# Substitution trials on an antibody Fv against translation initiation factor 2 subunit beta

The target was translation initiation factor 2 subunit beta from *Methanothermobacter thermautotrophicus*.

Target sequence: MDDYEKLLERAIDQLPPEVFETKRFEVPKAYSVIQGNRTFIQNFREVADALNRDPQHLLKFLLRELGTAGNLEGGRAILQGKFTHFLINERIEDYVNKFVICHECNRPDTRIIREGRISLLKCEACGAKAPLKNV

Starting Fv, numbered sequentially along each chain: VH: QVELVQSGAEVKKPGESLKISCKGSGYDFRDQYDGWVRQAPGKGLEWMGIISVGSGRTRYSPSFQGQVTISADKSISTAYLQWSSLKASDTAMYYCATLEIGRSLRMYWGQGTLVTVSS VL: DIALTQPASVSGSPGQSITISCTGTSSDVGNLDDVSWYQQHPGKAPKLMIYDVSKRPSGVSNRFSGSKSGNTASLTISGLQAEDEADYYCSSYDVTDDIFVFGGGTKLTVL

Backbone model:
Amino acid sequence: MDDYEKLLERAIDQLPPEVFETKRFEVPKAYSVIQGNRTFIQNFREVADALNRDPQHLLKFLLRELGTAGNLEGGRAILQGKFTHFLINERIEDYVNKFVICHECNRPDTRIIREGRISLLKCEACGAKAPLKNV
Amino acid sequence: QVELVQSGAEVKKPGESLKISCKGSGYDFRDQYDGWVRQAPGKGLEWMGIISVGSGRTRYSPSFQGQVTISADKSISTAYLQWSSLKASDTAMYYCATLEIGRSLRMYWGQGTLVTVSS
Amino acid sequence: DIALTQPASVSGSPGQSITISCTGTSSDVGNLDDVSWYQQHPGKAPKLMIYDVSKRPSGVSNRFSGSKSGNTASLTISGLQAEDEADYYCSSYDVTDDIFVFGGGTKLTVL
């Protein structure tokens, strides 16, 4: 008897693996606390690692978008100023949309490459390349 | 100079819908981060939720999740608070506030909108 | 505890100094390094008196000052005047709920 469960398994097996994996892409939320006149992103390295991106590249983007200075320290980011958890995570989502998500197939399987003097977002899922502005 | 101007007072019946507005000026609309505050008669101030006007992303206080909708129209620098079906308990003063984007957590406030819901 | 706790009322005589406290938990609202204070007279909108713990907006009397120690913030009003009679609210960011919260409010009575 080919029951409903066998038909469903057959349909899932026909889907490309990236479709199933894309449903499970999640960025860990950045956890931040305000202490004095500074804001600490405690799990900053974990966030950058989940995006498969250089922590310095992510930090430079955040500092520019928030209009402040900061540095990395022991897996965390230190920002000058008082920024809410919501604002920081909104800016990280902006980073993902600009530097991680492929605009052709909407998959996160990308990396930043250089060809000459130009940075490109290369999608490993669909092969698309798109120019990126430096941070 | 930051300025927030809210829509006028409303008198409604239970079950009616309502959308009130908060128009901002004097700051970069793209970076606008607006919140809504409720004050029931004789009661304290309560944060309801916040929205990033540029992205449309929202965050609600747990007691208001599912009770109201916060939205924005970035083309006219306006945030909205809306109910699909008002209750008498929605009678309150409603304030909008905007967060100064940068290195401080300073809020600027609108003048308030009185909403009265009665049979 | 995700609430900011304020005394329900305080009182003082003209010319005295009074202090209103605002206590939160370190796990939910951090250490109050972003606390704001609001004054509200009956029938009026809240007025921002202090932000970022101790900063005064322009137009706010230097009789109002803010401070904190640990997870308790304080609003101090020196040279108390009859016009200071109002409700006072603290507000701070709640990291757990990812939203701002208010304290319950303190009614200041000037004798």

All structures and binding outcomes described here were computed predictions, and none came from an assay.

## Trial 1: VH S104→N

VH S104, in CDR-H3, only grazed target K82. Asparagine gave a predicted loss, so the starting design remained the baseline. The new residue was equally peripheral, but the backbone hydrogen bond between VH R103 and target K82 disappeared, along with some CDR-H2 contacts, suggesting an indirect cost.

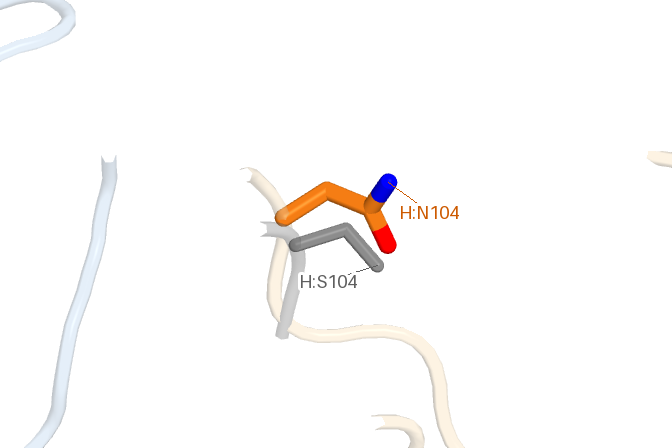
VH S104→N, with the old binder laid onto the new pose, the old side chain gray and the new orange; target residues, blue in close-ups, are too distant to appear. Dashes in these pictures mark polar contacts in a single prediction; the discussion ignores those that don't recur across predictions.

## Trial 2: VH R103→S

VH R103 lay against target T68 and shared a backbone hydrogen bond with target K82. Serine was predicted to be beneficial and entered the baseline. It made no persistent target contact, but VL D52 gained a salt bridge to target K82. Removing a positive charge near that lysine may have helped.

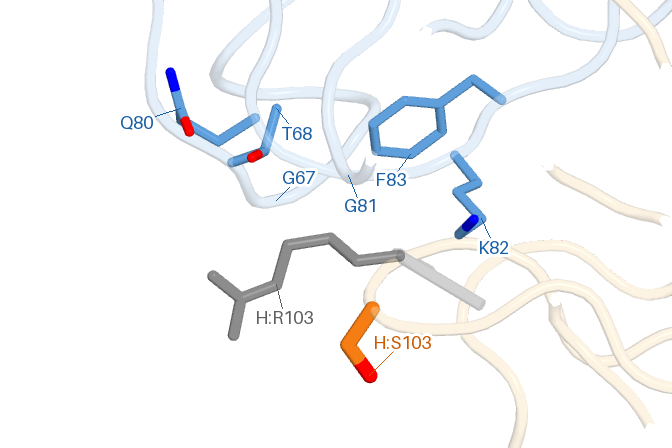
VH R103→S beside target T68, K82 and F83.

## Trial 3: VH G102→Q

In the new baseline, VH G102 hydrogen-bonded to target K82, backbone to backbone. Glutamine brought a predicted loss and was dropped. It only brushed target F83 and L87, the pose shifted, and VH S52 and S55 lost their hydrogen bonds to target E90. Glycine's small size or flexibility probably allowed the backbones to meet.

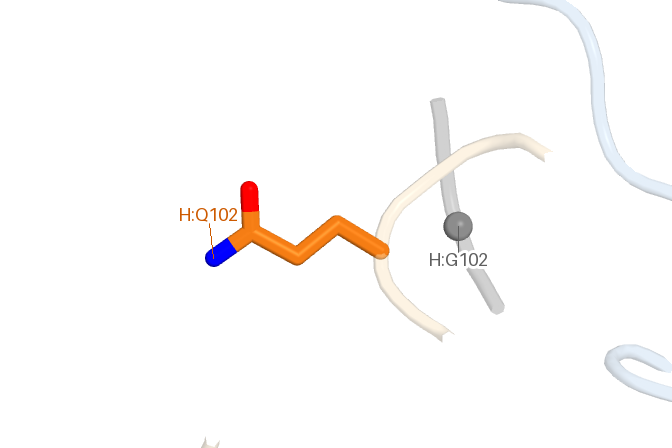
VH G102→Q, with the old binder laid onto the new pose and no target residue near enough to draw.

## Trial 4: VH Y33→F

VH Y33, in CDR-H1, contacted target F86 and L87 and hydrogen-bonded to E90 on the same helix. Removing its hydroxyl was predicted to be deleterious, and tyrosine stayed. Phenylalanine still touched these residues but could not form the hydrogen bond, suggesting that the site rewarded a polar group as well as a ring.

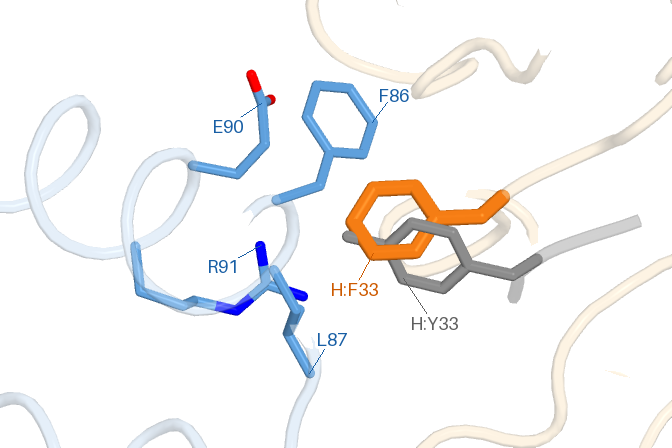
VH Y33→F with target F86, L87, E90 and R91.

## Trial 5: VL D98→H

VL D98, in CDR-L3, rested against target H85 and F86, hydrogen-bonding to the former and to the backbone of the latter. Histidine caused a large predicted loss and was rejected. The complex could not be modelled reliably, leaving the new contacts unknown. A small carboxylate probably suited the exposed backbone NH at the start of this target helix.

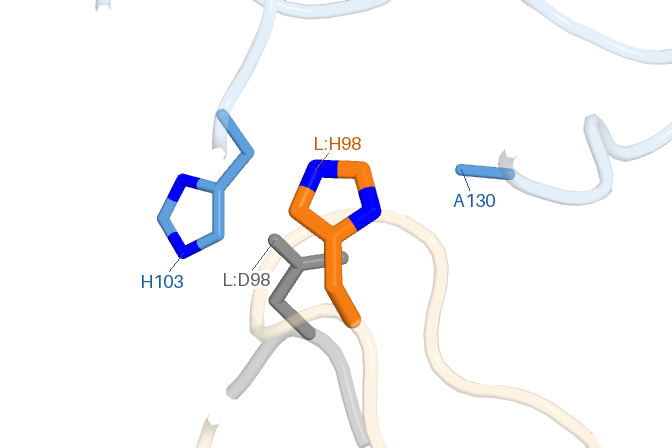
VL D98→H, with the old binder laid onto the new pose, near target H103 and A130.

## Trial 6: VH L105→Q

VH L105, in CDR-H3, touched target K82 and T84. Glutamine was predicted to be neutral and was not adopted. It hydrogen-bonded to target T84 in a shifted pose, while VH I50 lost contact with target F86 and VH S52 its bond to target E90. These changes may have cancelled out.

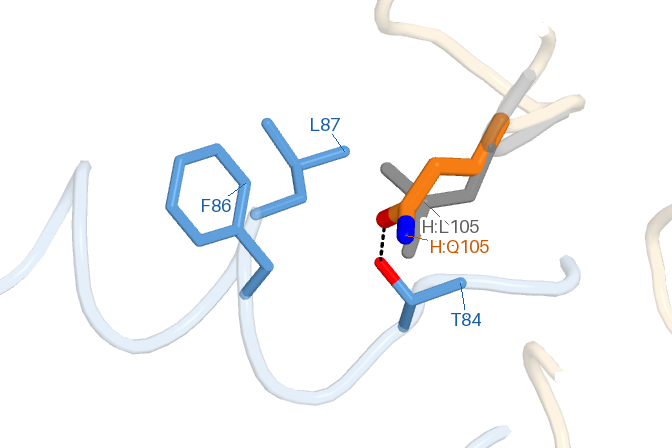
VH L105→Q, with the old binder laid onto the new pose, near target T84, F86 and L87.

## Trial 7: VL V95→W

VL V95, in CDR-L3, contacted target Y31 and H85. Tryptophan produced a predicted gain and joined VH S103 in the baseline. It lay against target V33 and H85, and its backbone hydrogen-bonded to that histidine. The broad ring may have seated the Fv better across strand and helix, since VH S52 and R57 also gained contact with target F86.

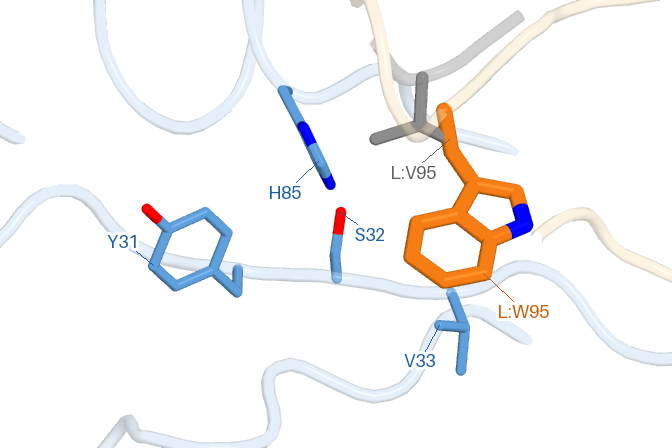
VL V95→W with target Y31, S32, V33 and H85.

## Trial 8: VH Y33→H

VH Y33 now touched target F86, L87 and E90 and hydrogen-bonded to target E90 and R91. The substitution gave a predicted loss, leaving the baseline unchanged. Histidine kept the bond to target E90 but no longer reached L87 or R91, so its shorter reach was a plausible cost in this setting.

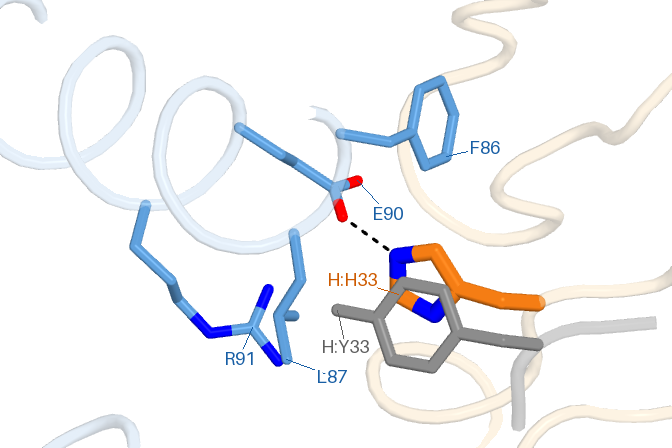
VH Y33→H with target F86, L87, E90 and R91.

## Trial 9: VL F100→N

VL F100, in CDR-L3, leaned on target T84. Asparagine was predicted to be deleterious, though with some doubt, and was not kept. It had no lasting target contact and was probably too short to replace the ring.

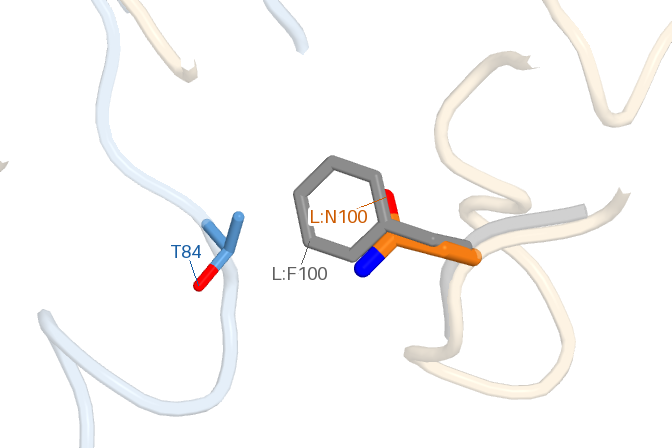
VL F100→N beside target T84.

## Trial 10: VH R57→H

VH R57, in CDR-H2, ran along target F86, E90 and E93 and formed salt bridges with target E90, E93 and D94. A large predicted loss followed, and arginine stayed. Histidine touched target V19 and F86 and hydrogen-bonded to E93, without salt bridges. Hydrogen bonds from VH Y33 to target E90 and VH G102 to target K82 also vanished, so the short, mostly uncharged ring may have disturbed the wider interface.

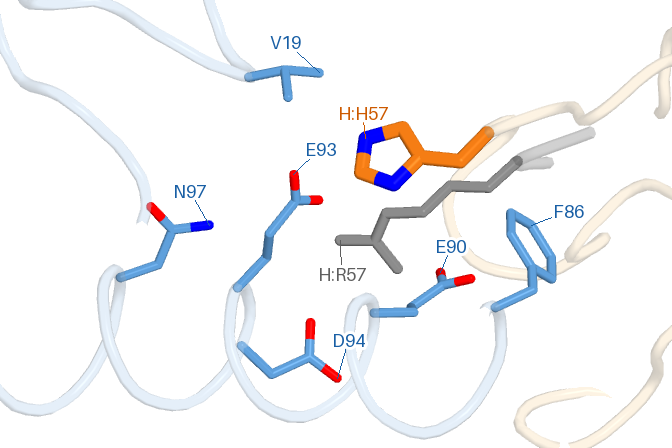
VH R57→H with target V19, F86, E90, E93 and D94.

## Trial 11: VH R57→I

The same arginine, paired with target E90, E93 and D94, became isoleucine. The predicted loss was slight, and the baseline held. Isoleucine gave up the salt bridges but preserved packing against target F86, E90 and E93. Set beside histidine, this suggested that fit along the helix supplied much of the position's value.

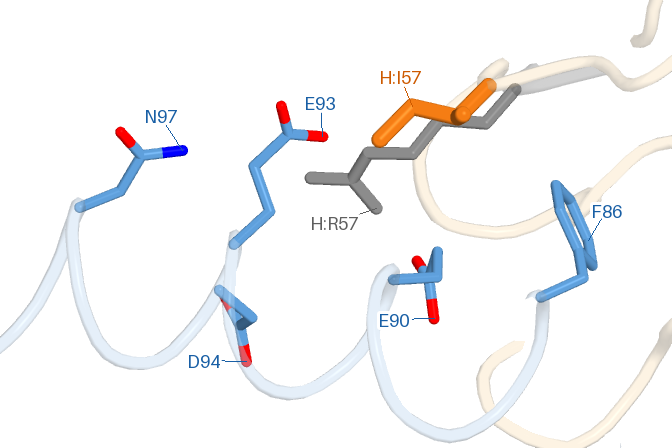
VH R57→I with target F86, E90, E93 and D94.

## Trial 12: VL D98→M

VL D98 contacted target H85 and F86 and hydrogen-bonded to the F86 backbone. Methionine was predicted to be strongly deleterious and was discarded. As with histidine, no dependable binding orientation emerged, supporting the inference that the aspartate anchored the start of the helix.

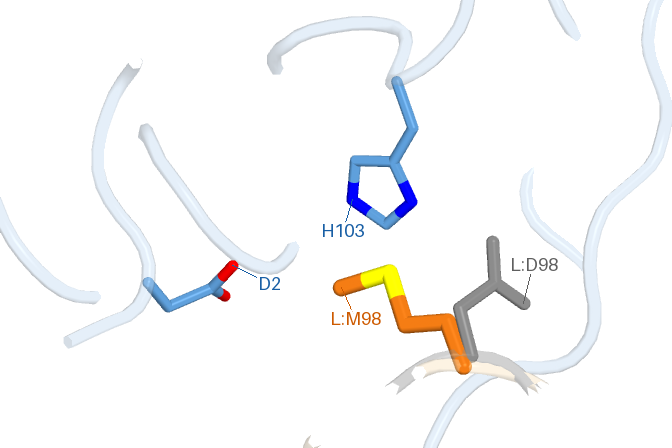
VL D98→M, with the old binder laid onto the new pose, near target D2 and H103.

## Trial 13: VH S52→H

VH S52, in CDR-H2, touched target F86 and hydrogen-bonded to target E90. The prediction was neutral, so serine remained. Histidine preserved both interactions and added packing against that glutamate, perhaps offsetting losses such as the salt bridges from VH R57 to target E93 and D94.

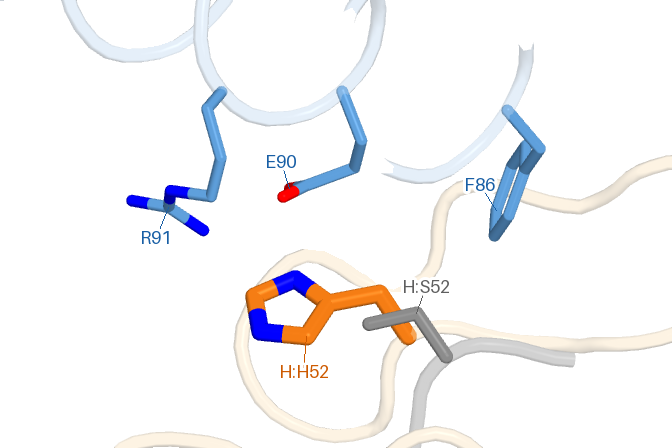
VH S52→H with target F86, E90 and R91.

## Trial 14: VL F100→Q

VL F100, resting on target T84, was replaced with glutamine. This gave a predicted loss and was not carried forward. Like asparagine, glutamine failed to hold a target contact, suggesting that a polar amide was a poor substitute for the ring's broad nonpolar surface.

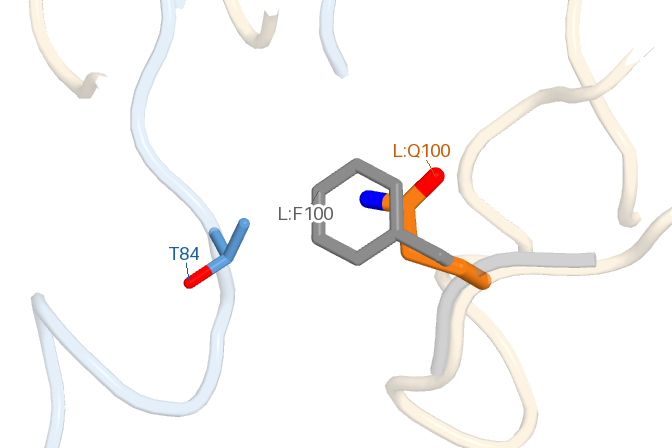
VL F100→Q beside target T84.

## Trial 15: VH Y33→N / VH R57→M / VL D34→Y

VH Y33 and R57 engaged the target helix between F86 and D94, while VL D34, in CDR-L1, touched target K82. Together the substitutions gave a large predicted loss, and none was kept. The Fv could not be placed with confidence. Removing a ring and salt bridges from the same helix face may have contributed, but no single substitution could be blamed.

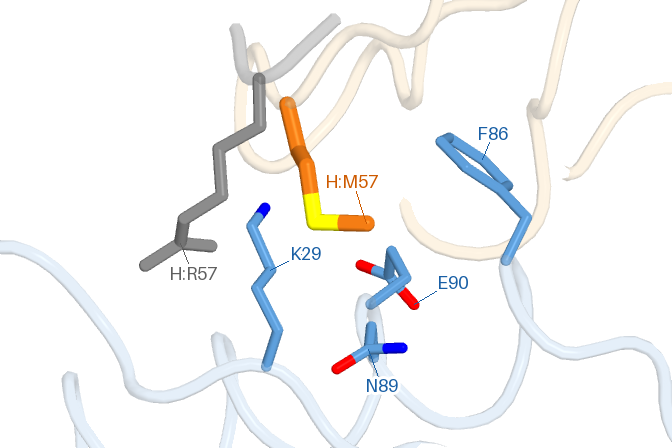
VH R57→M, with the old binder laid onto the new pose, near target K29, F86, N89 and E90.

## Trial 16: VH Y33→H / VH G54→R / VH I101→Y

VH Y33 contacted target F86, L87, E90 and R91. VH G54, in CDR-H2, had no stable target partner, and VH I101, in CDR-H3, touched target F83 and L87. The combination was predicted to be beneficial and became the baseline.

VH H33 touched target F86 and L87 and hydrogen-bonded to E90. VH R54 formed salt bridges with target E90 and D94, which VH R57 relinquished, although it also sat near the positive target R91. VH Y101 covered target F83, T84 and L87. Since histidine alone had been deleterious, the added charge or aromatic surface may have compensated, but their contributions were not separated.

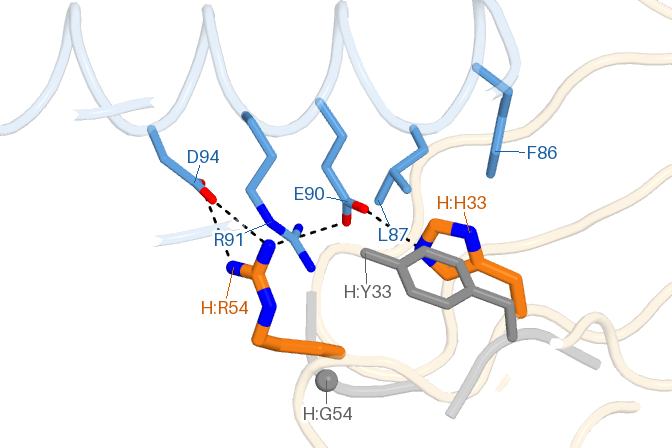
VH Y33→H / VH G54→R with target F86, L87, E90, R91 and D94.

## Trial 17: VH D31→W / VH R57→Q / VH G102→I

VH D31 and R57 formed salt bridges with target R91 and E93, respectively, and VH G102 bonded to the target K82 backbone. The predicted loss was large, and the baseline stood. VH W31 hydrogen-bonded to the target E65 backbone, VH Q57 hydrogen-bonded to target E93, and VH I102 touched target L66 and F83. These contacts apparently could not replace the charge pairs and backbone pairing, though the individual costs were unresolved.

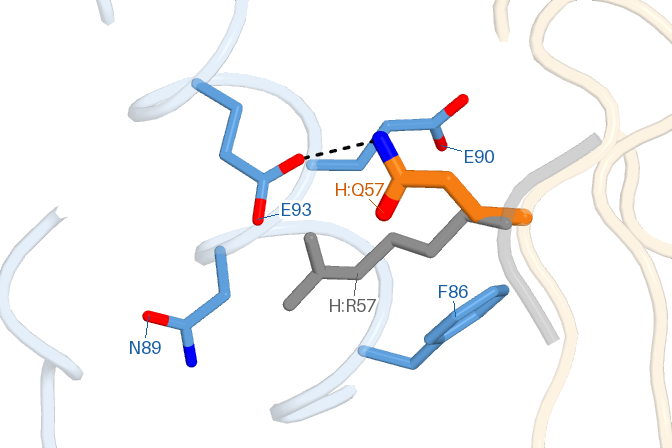
VH R57→Q with target F86, N89, E90 and E93.

## Trial 18: VH R30→Y / VL D33→N / VL W95→V

VH R30 paired with target E65 but lay near the like-charged R91. VL D33 contacted target Q35 and G36, and VL W95 covered target V33, I34 and H85. The set was predicted to be neutral and was not adopted.

VH Y30 rested against target R91, VL N33 added hydrogen bonds to target I34 and K82, and VL V95 retained the target V33 and H85 contacts. Reduced repulsion and the new bonds may have balanced the lost salt bridge and ring.

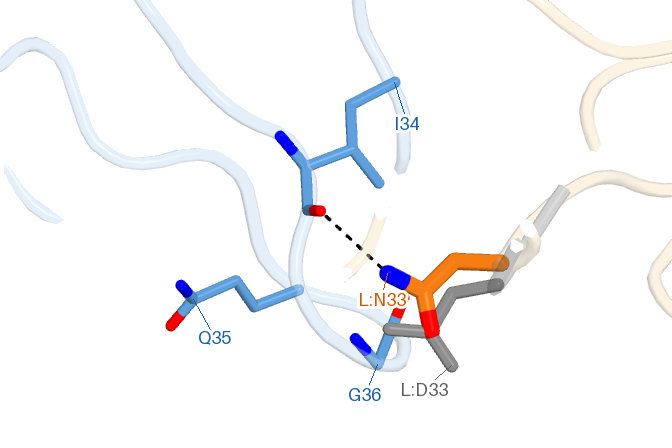
VL D33→N with target I34, Q35 and G36.

## Trial 19: VH I51→F / VH S55→H / VL Y93→N

VH I51 skimmed target F86, VH S55 hydrogen-bonded to target E90, and VL Y93 touched target T84 and bonded to the H85 backbone. A large predicted loss ruled out the combination. VH F51 made no sustained target contact, VH H55 hydrogen-bonded to target D94 instead, and VL N93 scarcely reached its partners. A looser hold on target T84, H85 and E90 was a possible cause, but no substitution was tested alone.

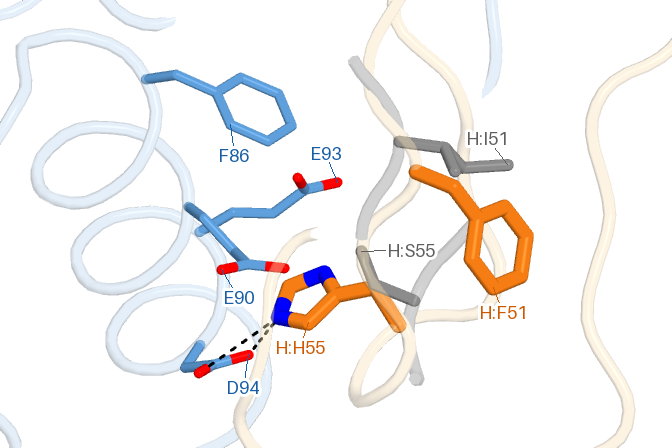
VH S55→H / VH I51→F with target F86, E90, E93 and D94.

## The final design and what the predictions favored

The best design, from trial 16, was: VH: QVELVQSGAEVKKPGESLKISCKGSGYDFRDQHDGWVRQAPGKGLEWMGIISVRSGRTRYSPSFQGQVTISADKSISTAYLQWSSLKASDTAMYYCATLEYGSSLRMYWGQGTLVTVSS VL: DIALTQPASVSGSPGQSITISCTGTSSDVGNLDDVSWYQQHPGKAPKLMIYDVSKRPSGVSNRFSGSKSGNTASLTISGLQAEDEADYYCSSYDWTDDIFVFGGGTKLTVL

It carried VH Y33→H / VH G54→R / VH I101→Y / VH R103→S / VL V95→W and showed a large predicted gain over the start, with a confidently modelled interface.

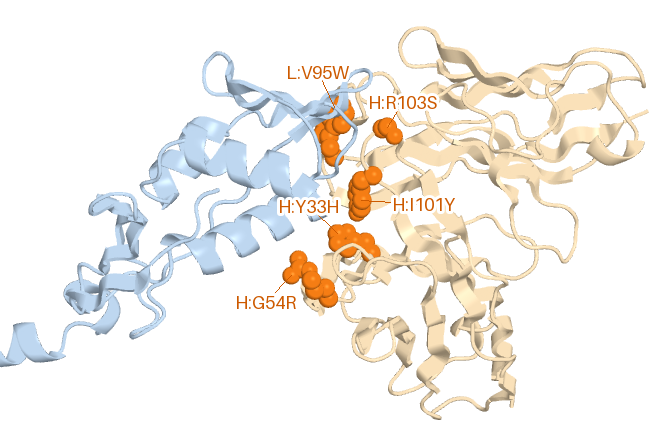
The final complex, with the target pale blue, the binder pale orange and side chains that differ from the start as orange spheres.

The predictions favored a binder that gripped the target's K82–T84 loop and the helix after it. At the start of that helix, they favored aspartate at VL 98 to accept a backbone hydrogen bond. Aromatic rings at VL 93, VL 100 and VH 101 surrounded target T84, with the most direct support for VL F100. Tryptophan at VL 95 helped beside target V33 and H85, although valine sufficed alongside other changes.

Along the helix, the preferred design had a hydrogen-bonding ring at VH 33 and donors at VH 52 and 55 facing target E90. Arginines at VH 54 and 57 met the acidic target E90, E93 and D94, while aspartate at VH 31 paired with target R91. Near target K82, the predictions favored glycine at VH 102 and serine over arginine at VH 103.

The clearest changes to avoid were replacing VL D98 and putting histidine at VH 57, followed by adding bulk at VH 102, removing the polar group at VH 33, and exchanging the ring at VL 100 for an amide.